Student: The target is a type II toxin-antitoxin system PemK/MazF family toxin from Verrucomicrobiota.

Its sequence is: MRLVAYSSIAGAELPNLVGLQDEKLGALPTVLVCPLKGGIALTSLRVEVQWAGKSLIGCPELAQPIRRTALQAKGWLEEEPSRKIMERFQLLLAR

The starting minibinder is: SEEEFERDLRFIAFVIDEDDPEEKVIDVIRSASLYIDKGDVSPLVALRVAIRVIREFIPEVSEEEILRLARERVPEVMRKVEEERNQ

Predicted structure:
Amino acid sequence: MRLVAYSSIAGAELPNLVGLQDEKLGALPTVLVCPLKGGIALTSLRVEVQWAGKSLIGCPELAQPIRRTALQAKGWLEEEPSRKIMERFQLLLAR
Amino acid sequence: SEEEFERDLRFIAFVIDEDDPEEKVIDVIRSASLYIDKGDVSPLVALRVAIRVIREFIPEVSEEEILRLARERVPEVMRKVEEERNQ
């Protein structure tokens, strides 16, 4: 499964968010997302992602719902980082 | 609602990966423009909330400077604000 990378800034080329929801839920007005940021510390819950040659850090512990209005899809993360982000997010829900 | 918009915009301001204060101001306003363009928030409400959020993250930037940047760099938003004011 591959997660969608979004930008929340009009006209931006790089994404800054990752969607944590199944695309089949595309009719819902909000999307659960987490940050995709550069220049921050990697932790046991965070996942390094390569996007167009740039290193970004997915932060599932900072997940928050946001209205779909602000989301501009920029493409798909690769399978492995997608799986890791979801696994790390699921750790927060379990136990 | 205005509360939902403010919550979204505050989160967006947090995730914006921009070190230059002026560019961060512009990015927050560009994010707010997506909500204006979809009719989720009025231009006047959007600008008021954006100023509040920007000053929360960059307290040294005055409202006057934010408005100057908005007029220079995001004139389409400022036009919509002025149109709403004139109604």
């Amino acid at each position: 499964m591959r997660l969608v990378a979004y930008s929340s800034i009009a006209g931006a080329e790089l994404p800054n968010l990752v969607g944590l929801q199944d695309e089949k839920l595309g009719a819902l007005p909000t999307v659960l997302v987490c940050p995709l940021k550069g220049g921050i510390a990697l932790t046991s819950l965070r996942v390094e992602v390569q996007w167009a040659g740039k290193s970004l850090i997915g932060c599932p512990e900072l997940a928050q719902p946001i209205r779909r209005t602000a989301l501009q899809a920029k493409g798909w993360l690769e399978e492995e980082p997608s799986r890791k982000i979801m696994e790390r997010f699921q750790l927060l829900l379990a136990r | 609602s205005e509360e939902e918009f403010e919550r979204d915009l505050r989160f967006i301001a947090f995730v914006i990966d921009e070190d230059d204060p002026e560019e961060k101001v512009i990015d927050v306003i560009r994010s707010a423009s997506l909500y204006i363009d979809k009719g989720d928030v009025s231009p006047l409400v959007a600008l008021r909330v954006a100023i509040r959020v920007i000053r929360e993250f960059i307290p040294e930037v005055s409202e006057e400077e934010i408005l100057r940047l908005a007029r220079e760099r995001v004139p389409e938003v400022m036009r919509k604000v002025e149109e709403e004011r004139n109604q």

Tutor: Every structure and binding outcome we discuss is computed, not measured.

Student: In the first round, what's the verdict on the binder replacements E18S and L44E?

Tutor: Favourable: predicted binding improves. Neither loop position 18 nor position 44 in helix 3 has a lasting contact with the target, before or after. Binder L34 gains contact with target I9, but that doesn't clearly explain the result or say which replacement matters. The design with both becomes the incumbent, the one we build on.

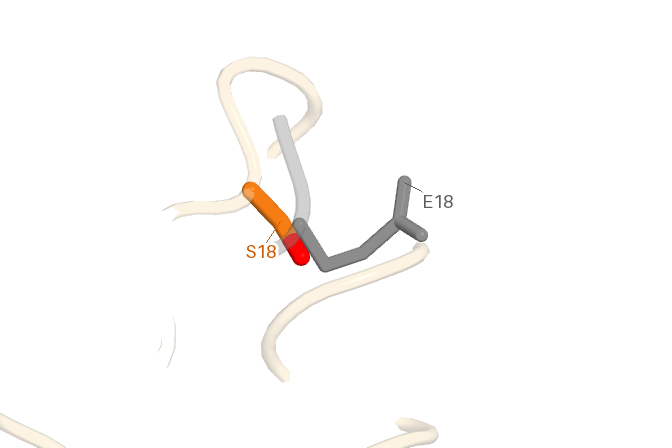
E18S, with no target residue near enough to draw; close-ups show old side chains in gray, new ones in orange and target residues in blue. The close-ups each come from a single predicted structure, whose polar contacts are dashed; a bond that most other predictions lack is treated as absent in the text.

Student: Is binding preserved, improved, or reduced following R7G?

Tutor: Preserved, in the prediction. This helix 1 arginine only grazes target Q64, as does glycine, so its long side chain probably adds little. Binder E4 loses a salt bridge to target R67, and binder F11 takes over from I12 against target I66. The incumbent stays.

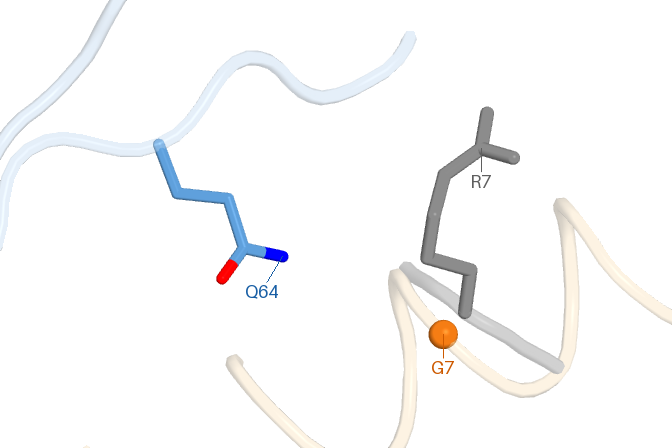
R7G beside target Q64.

Student: True or false: I12Y with S31A strengthens binding.

Tutor: False; predicted binding gets far weaker. In helix 1, binder I12 rests against target S8 and I66. Tyrosine also reaches target L17 and L71, but more contact needn't mean a better fit, and its ring may be too bulky. In helix 2, alanine lacks the hydroxyl through which S31 hydrogen-bonds to the backbone of target S8. Binder D8 also loses its bond to the backbone of target R67. Either replacement could be responsible, and neither is kept.

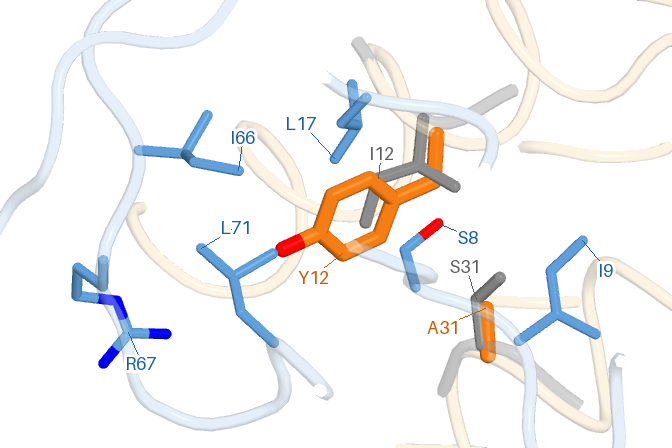
I12Y and S31A among target S8, I9, L17, I66, R67 and L71.

Student: What's the verdict on I12R alone?

Tutor: Very unfavourable, with much weaker binding expected. The binder can no longer be placed reliably on the target, so there are no new contacts to read. The spot beside target I66 likely suits a compact, nonpolar side chain, and burying a long, charged one is costly. I12 stays.

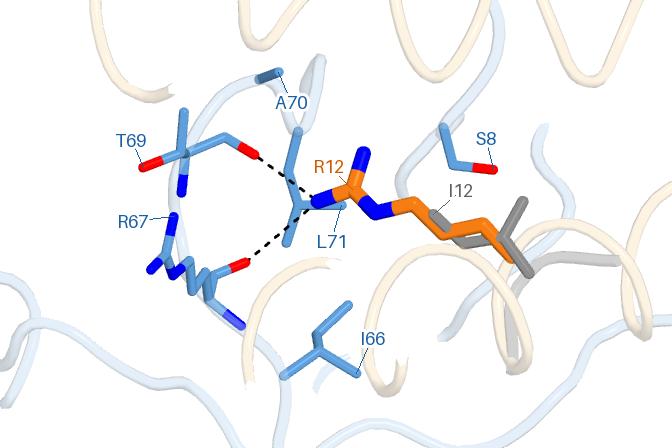
I12R with target S8, I66, R67, T69, A70 and L71.

Student: Is binding preserved, improved, or reduced after E4D?

Tutor: Preserved, as modelled. The incumbent's E4, in helix 1, forms a salt bridge with target R67. Aspartate keeps the charge but is a carbon shorter and hardly reaches it. That bridge appears dispensable, and the incumbent is unchanged.

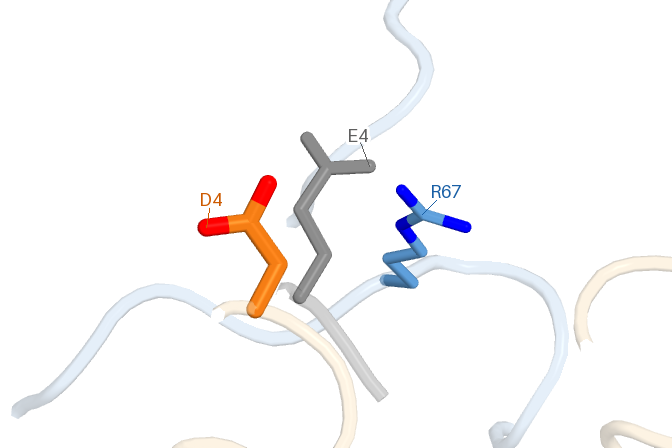
E4D near target R67.

Student: True or false: R30E with Y35W strengthens binding.

Tutor: False; computed binding gets weaker. Both sit in helix 2. Binder R30 lies against target I9, which the shorter glutamate only skims. Binder Y35 meets target R67, T69 and A70, whereas tryptophan loses R67. Binder L34 also slips off target I9. Looser packing along this helix may be the cause, though the round can't separate the replacements. Both are dropped.

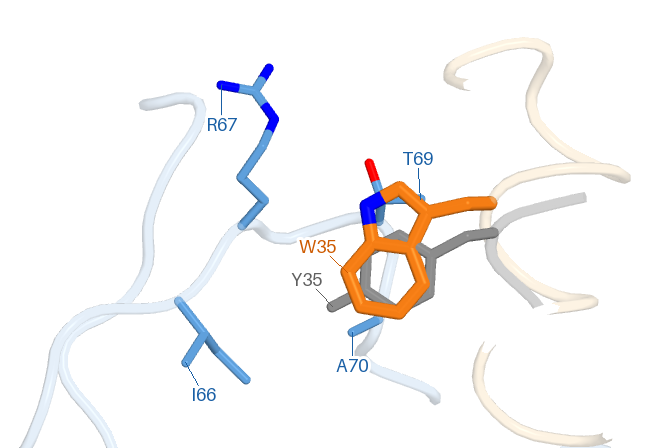
Y35W with target I66, R67, T69 and A70.

Student: What's the verdict on S33W?

Tutor: Favourable: binding is predicted to improve. Serine and tryptophan alike only brush target A10 from helix 2, so direct contact doesn't explain it. Further along, binder K38 gains a hydrogen bond to the backbone of target T69, which suggests an indirect effect on how the helix sits. W33 joins S18 and E44 in the incumbent.

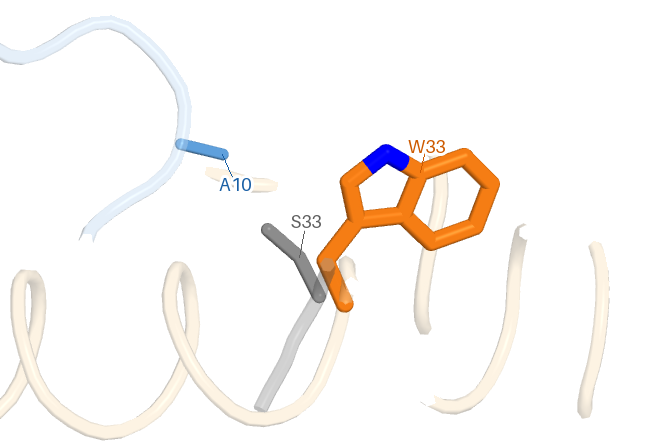
S33W beside target A10.

Student: Does V28T leave binding preserved, improved, or reduced?

Tutor: Preserved, by prediction. Threonine is valine's size but more polar, and neither holds onto the target from this helix 2 position. Binder D17 gives up its packing and salt bridge with target K37 and leans on target G38, at no evident net cost. The incumbent keeps V28.

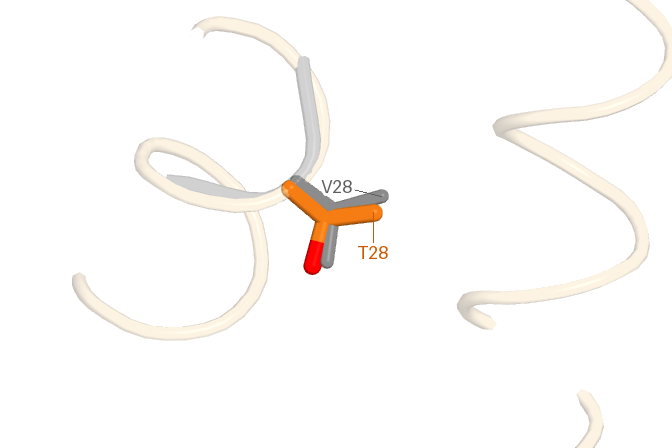
V28T, with no target residue close enough to show.

Student: True or false: D37E strengthens binding.

Tutor: False; modelled binding is essentially unchanged. Binder D37, in helix 2, makes no persistent contact with the target, and lengthening the acid creates none. It isn't adopted.

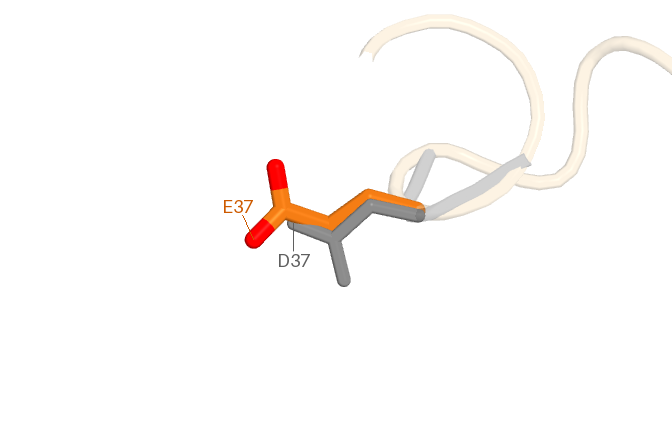
D37E, with no target residue within drawing range.

Student: What's the verdict on I12E together with D40A?

Tutor: Very unfavourable, with far weaker predicted binding and no dependable bound arrangement. Glutamate puts a charge where isoleucine meets target S8 and I66. Alanine removes the loop carboxylate that forms a salt bridge with target R67 and a hydrogen bond with target T69. I12R makes the charge at 12 a plausible culprit, but both replacements may contribute. Neither is carried forward.

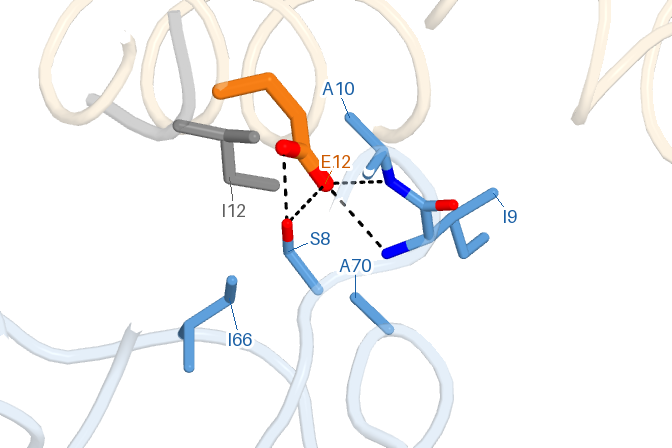
I12E with target S8, I9, A10, I66 and A70.

Student: Is binding preserved, improved, or reduced following D40N?

Tutor: Reduced, in the prediction. Asparagine has nearly aspartate's shape and still hydrogen-bonds to target T69, but it loses the packing there and, being neutral, the salt bridge to target R67. Elsewhere, binder F11, I12 and R30 lose contact with target V33, I66 and A10, respectively. The negative charge seems to help seat the binder, and D40 stays.

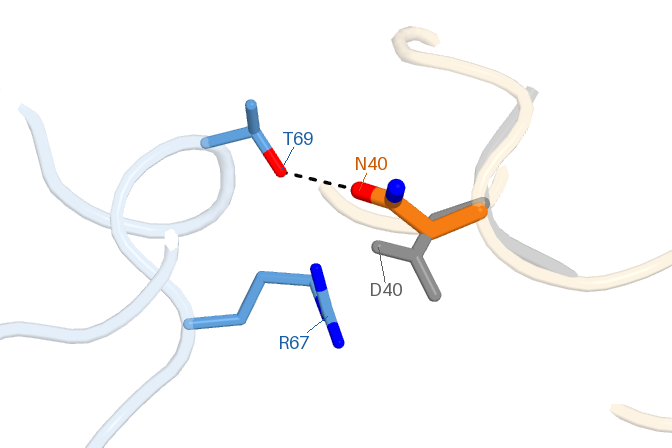
D40N beside target R67 and T69.

Student: True or false: E23K strengthens binding.

Tutor: False; expected binding is about the same. Neither side chain engages the target from this helix 2 position, which may be why reversing the charge is tolerated. Binder D17 again loses its packing and salt bridge with target K37. The incumbent stands.

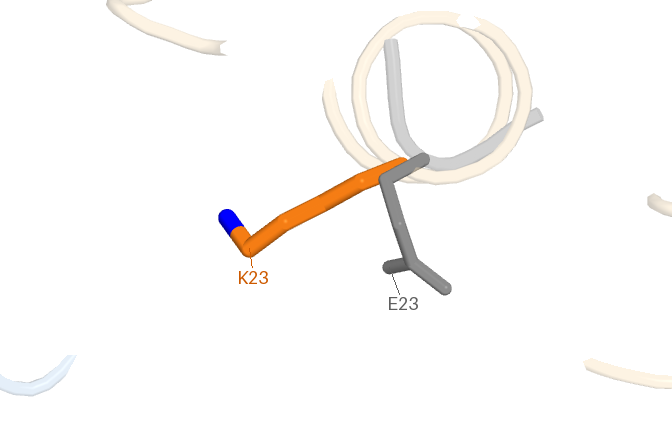
E23K, with no target residue near enough to appear.

Student: What's the verdict on S1D?

Tutor: Neutral. Predicted binding's unchanged. At the binder's N-terminus, aspartate only skirts target R67, as serine does, and forms no salt bridge. Binder E4 and Y35 settle against that arginine while binder L34 leaves target I9. The incumbent keeps S1.

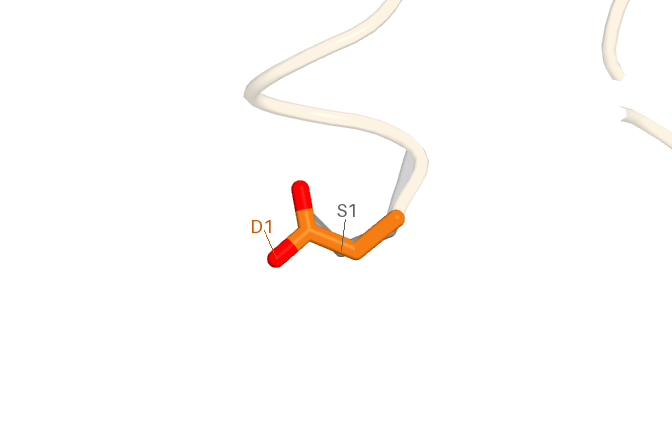
S1D, with no target residue close enough to draw.

Student: Is binding preserved, improved, or reduced with F14L and D17G?

Tutor: Reduced, as computed. In helix 1, leucine keeps F14's backbone hydrogen bond to target K37 but loses the ring's nonpolar contact with target L62. In the following loop, glycine gives up D17's packing and salt bridge with target K37 and its hydrogen bond to the backbone of target G38. Binder V15 also loses contact with target N16 and its backbone bond to target K37. The cost can't be assigned to one replacement, and both are discarded.

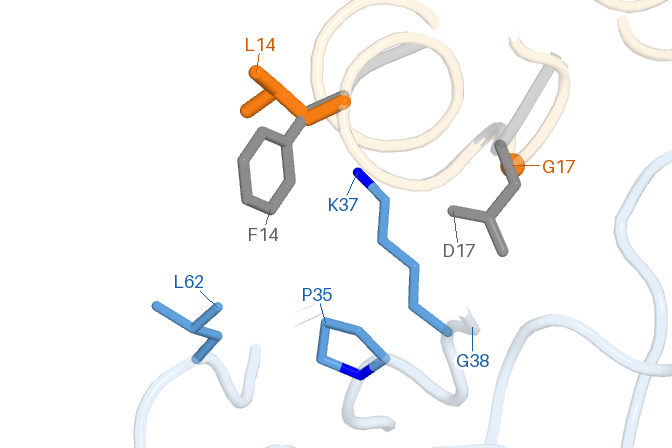
F14L and D17G with target P35, K37, G38 and L62.

Student: True or false: V15I strengthens binding.

Tutor: False; predicted binding is essentially unchanged. Like valine, isoleucine nestles against target N16, L17 and P35 from helix 1 and bonds through its backbone to target K37. It adds packing against that lysine, while binder F11 loses target V33. There seems to be room for an extra carbon but no reward, so V15 stays.

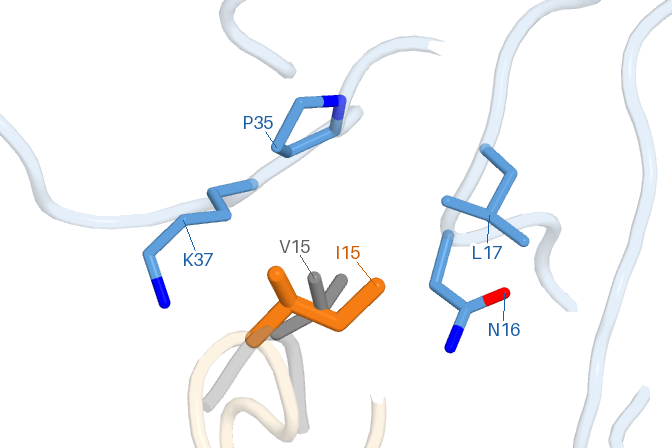
V15I among target N16, L17, P35 and K37.

Student: What's the verdict on D17E with W33F?

Tutor: Unfavourable, with weaker modelled binding. Glutamate retains the packing and salt bridge with target K37 but loses the hydrogen bond to target G38's backbone, perhaps because it is too long. Phenylalanine, like tryptophan, just grazes target A10. Binder K38 and D40 lose their hydrogen bonds to target T69, and binder R30 leaves target A10. Either replacement could be behind the decline, and the incumbent stays.

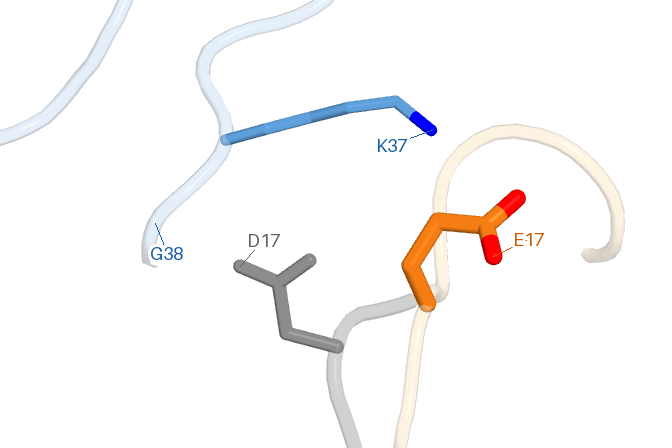
D17E beside target K37 and G38.

Student: Which design is best overall?

Tutor: The incumbent carrying E18S, S33W and L44E, which is predicted to bind far better than the start, with a confidently modelled interface.

Its sequence is: SEEEFERDLRFIAFVIDSDDPEEKVIDVIRSAWLYIDKGDVSPEVALRVAIRVIREFIPEVSEEEILRLARERVPEVMRKVEEERNQ

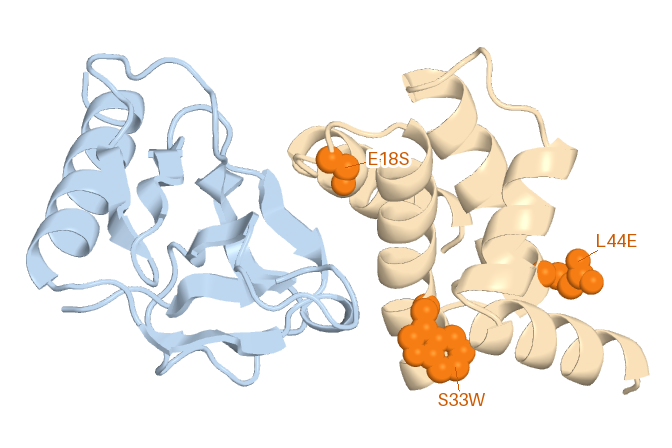
The final complex, with the target pale blue, the binder pale orange and the E18S, S33W and L44E side chains as orange spheres.

Student: So what does this target want from a binder?

Tutor: The predictions favour a nonpolar face on binder helix 1: F11 against target L17, V33 and P35, a compact I12 against target I66, F14 against target L62, and valine or isoleucine at 15. On helix 2, they favour keeping R30, L34 and Y35, whose long or broad side chains together cover target I9, A10, T69 and A70.

Around that packing, they favour a negative charge at binder 40 for target R67. The best design also bonds to the target's backbone through the short polar side chains of D8, D17 and S31, and through K38, though no round isolates those bonds. The salt bridges from binder E4 and D17 appear expendable. W33 and the pair S18 and E44 are favoured despite little or no direct contact.

The predictions argue most clearly against arginine at binder 12 and against neutralizing D40. From paired replacements, and so less certainly, they also discourage tyrosine or glutamate at 12, trimming F14 or S31, altering R30 or Y35, and replacing the aspartate at 17.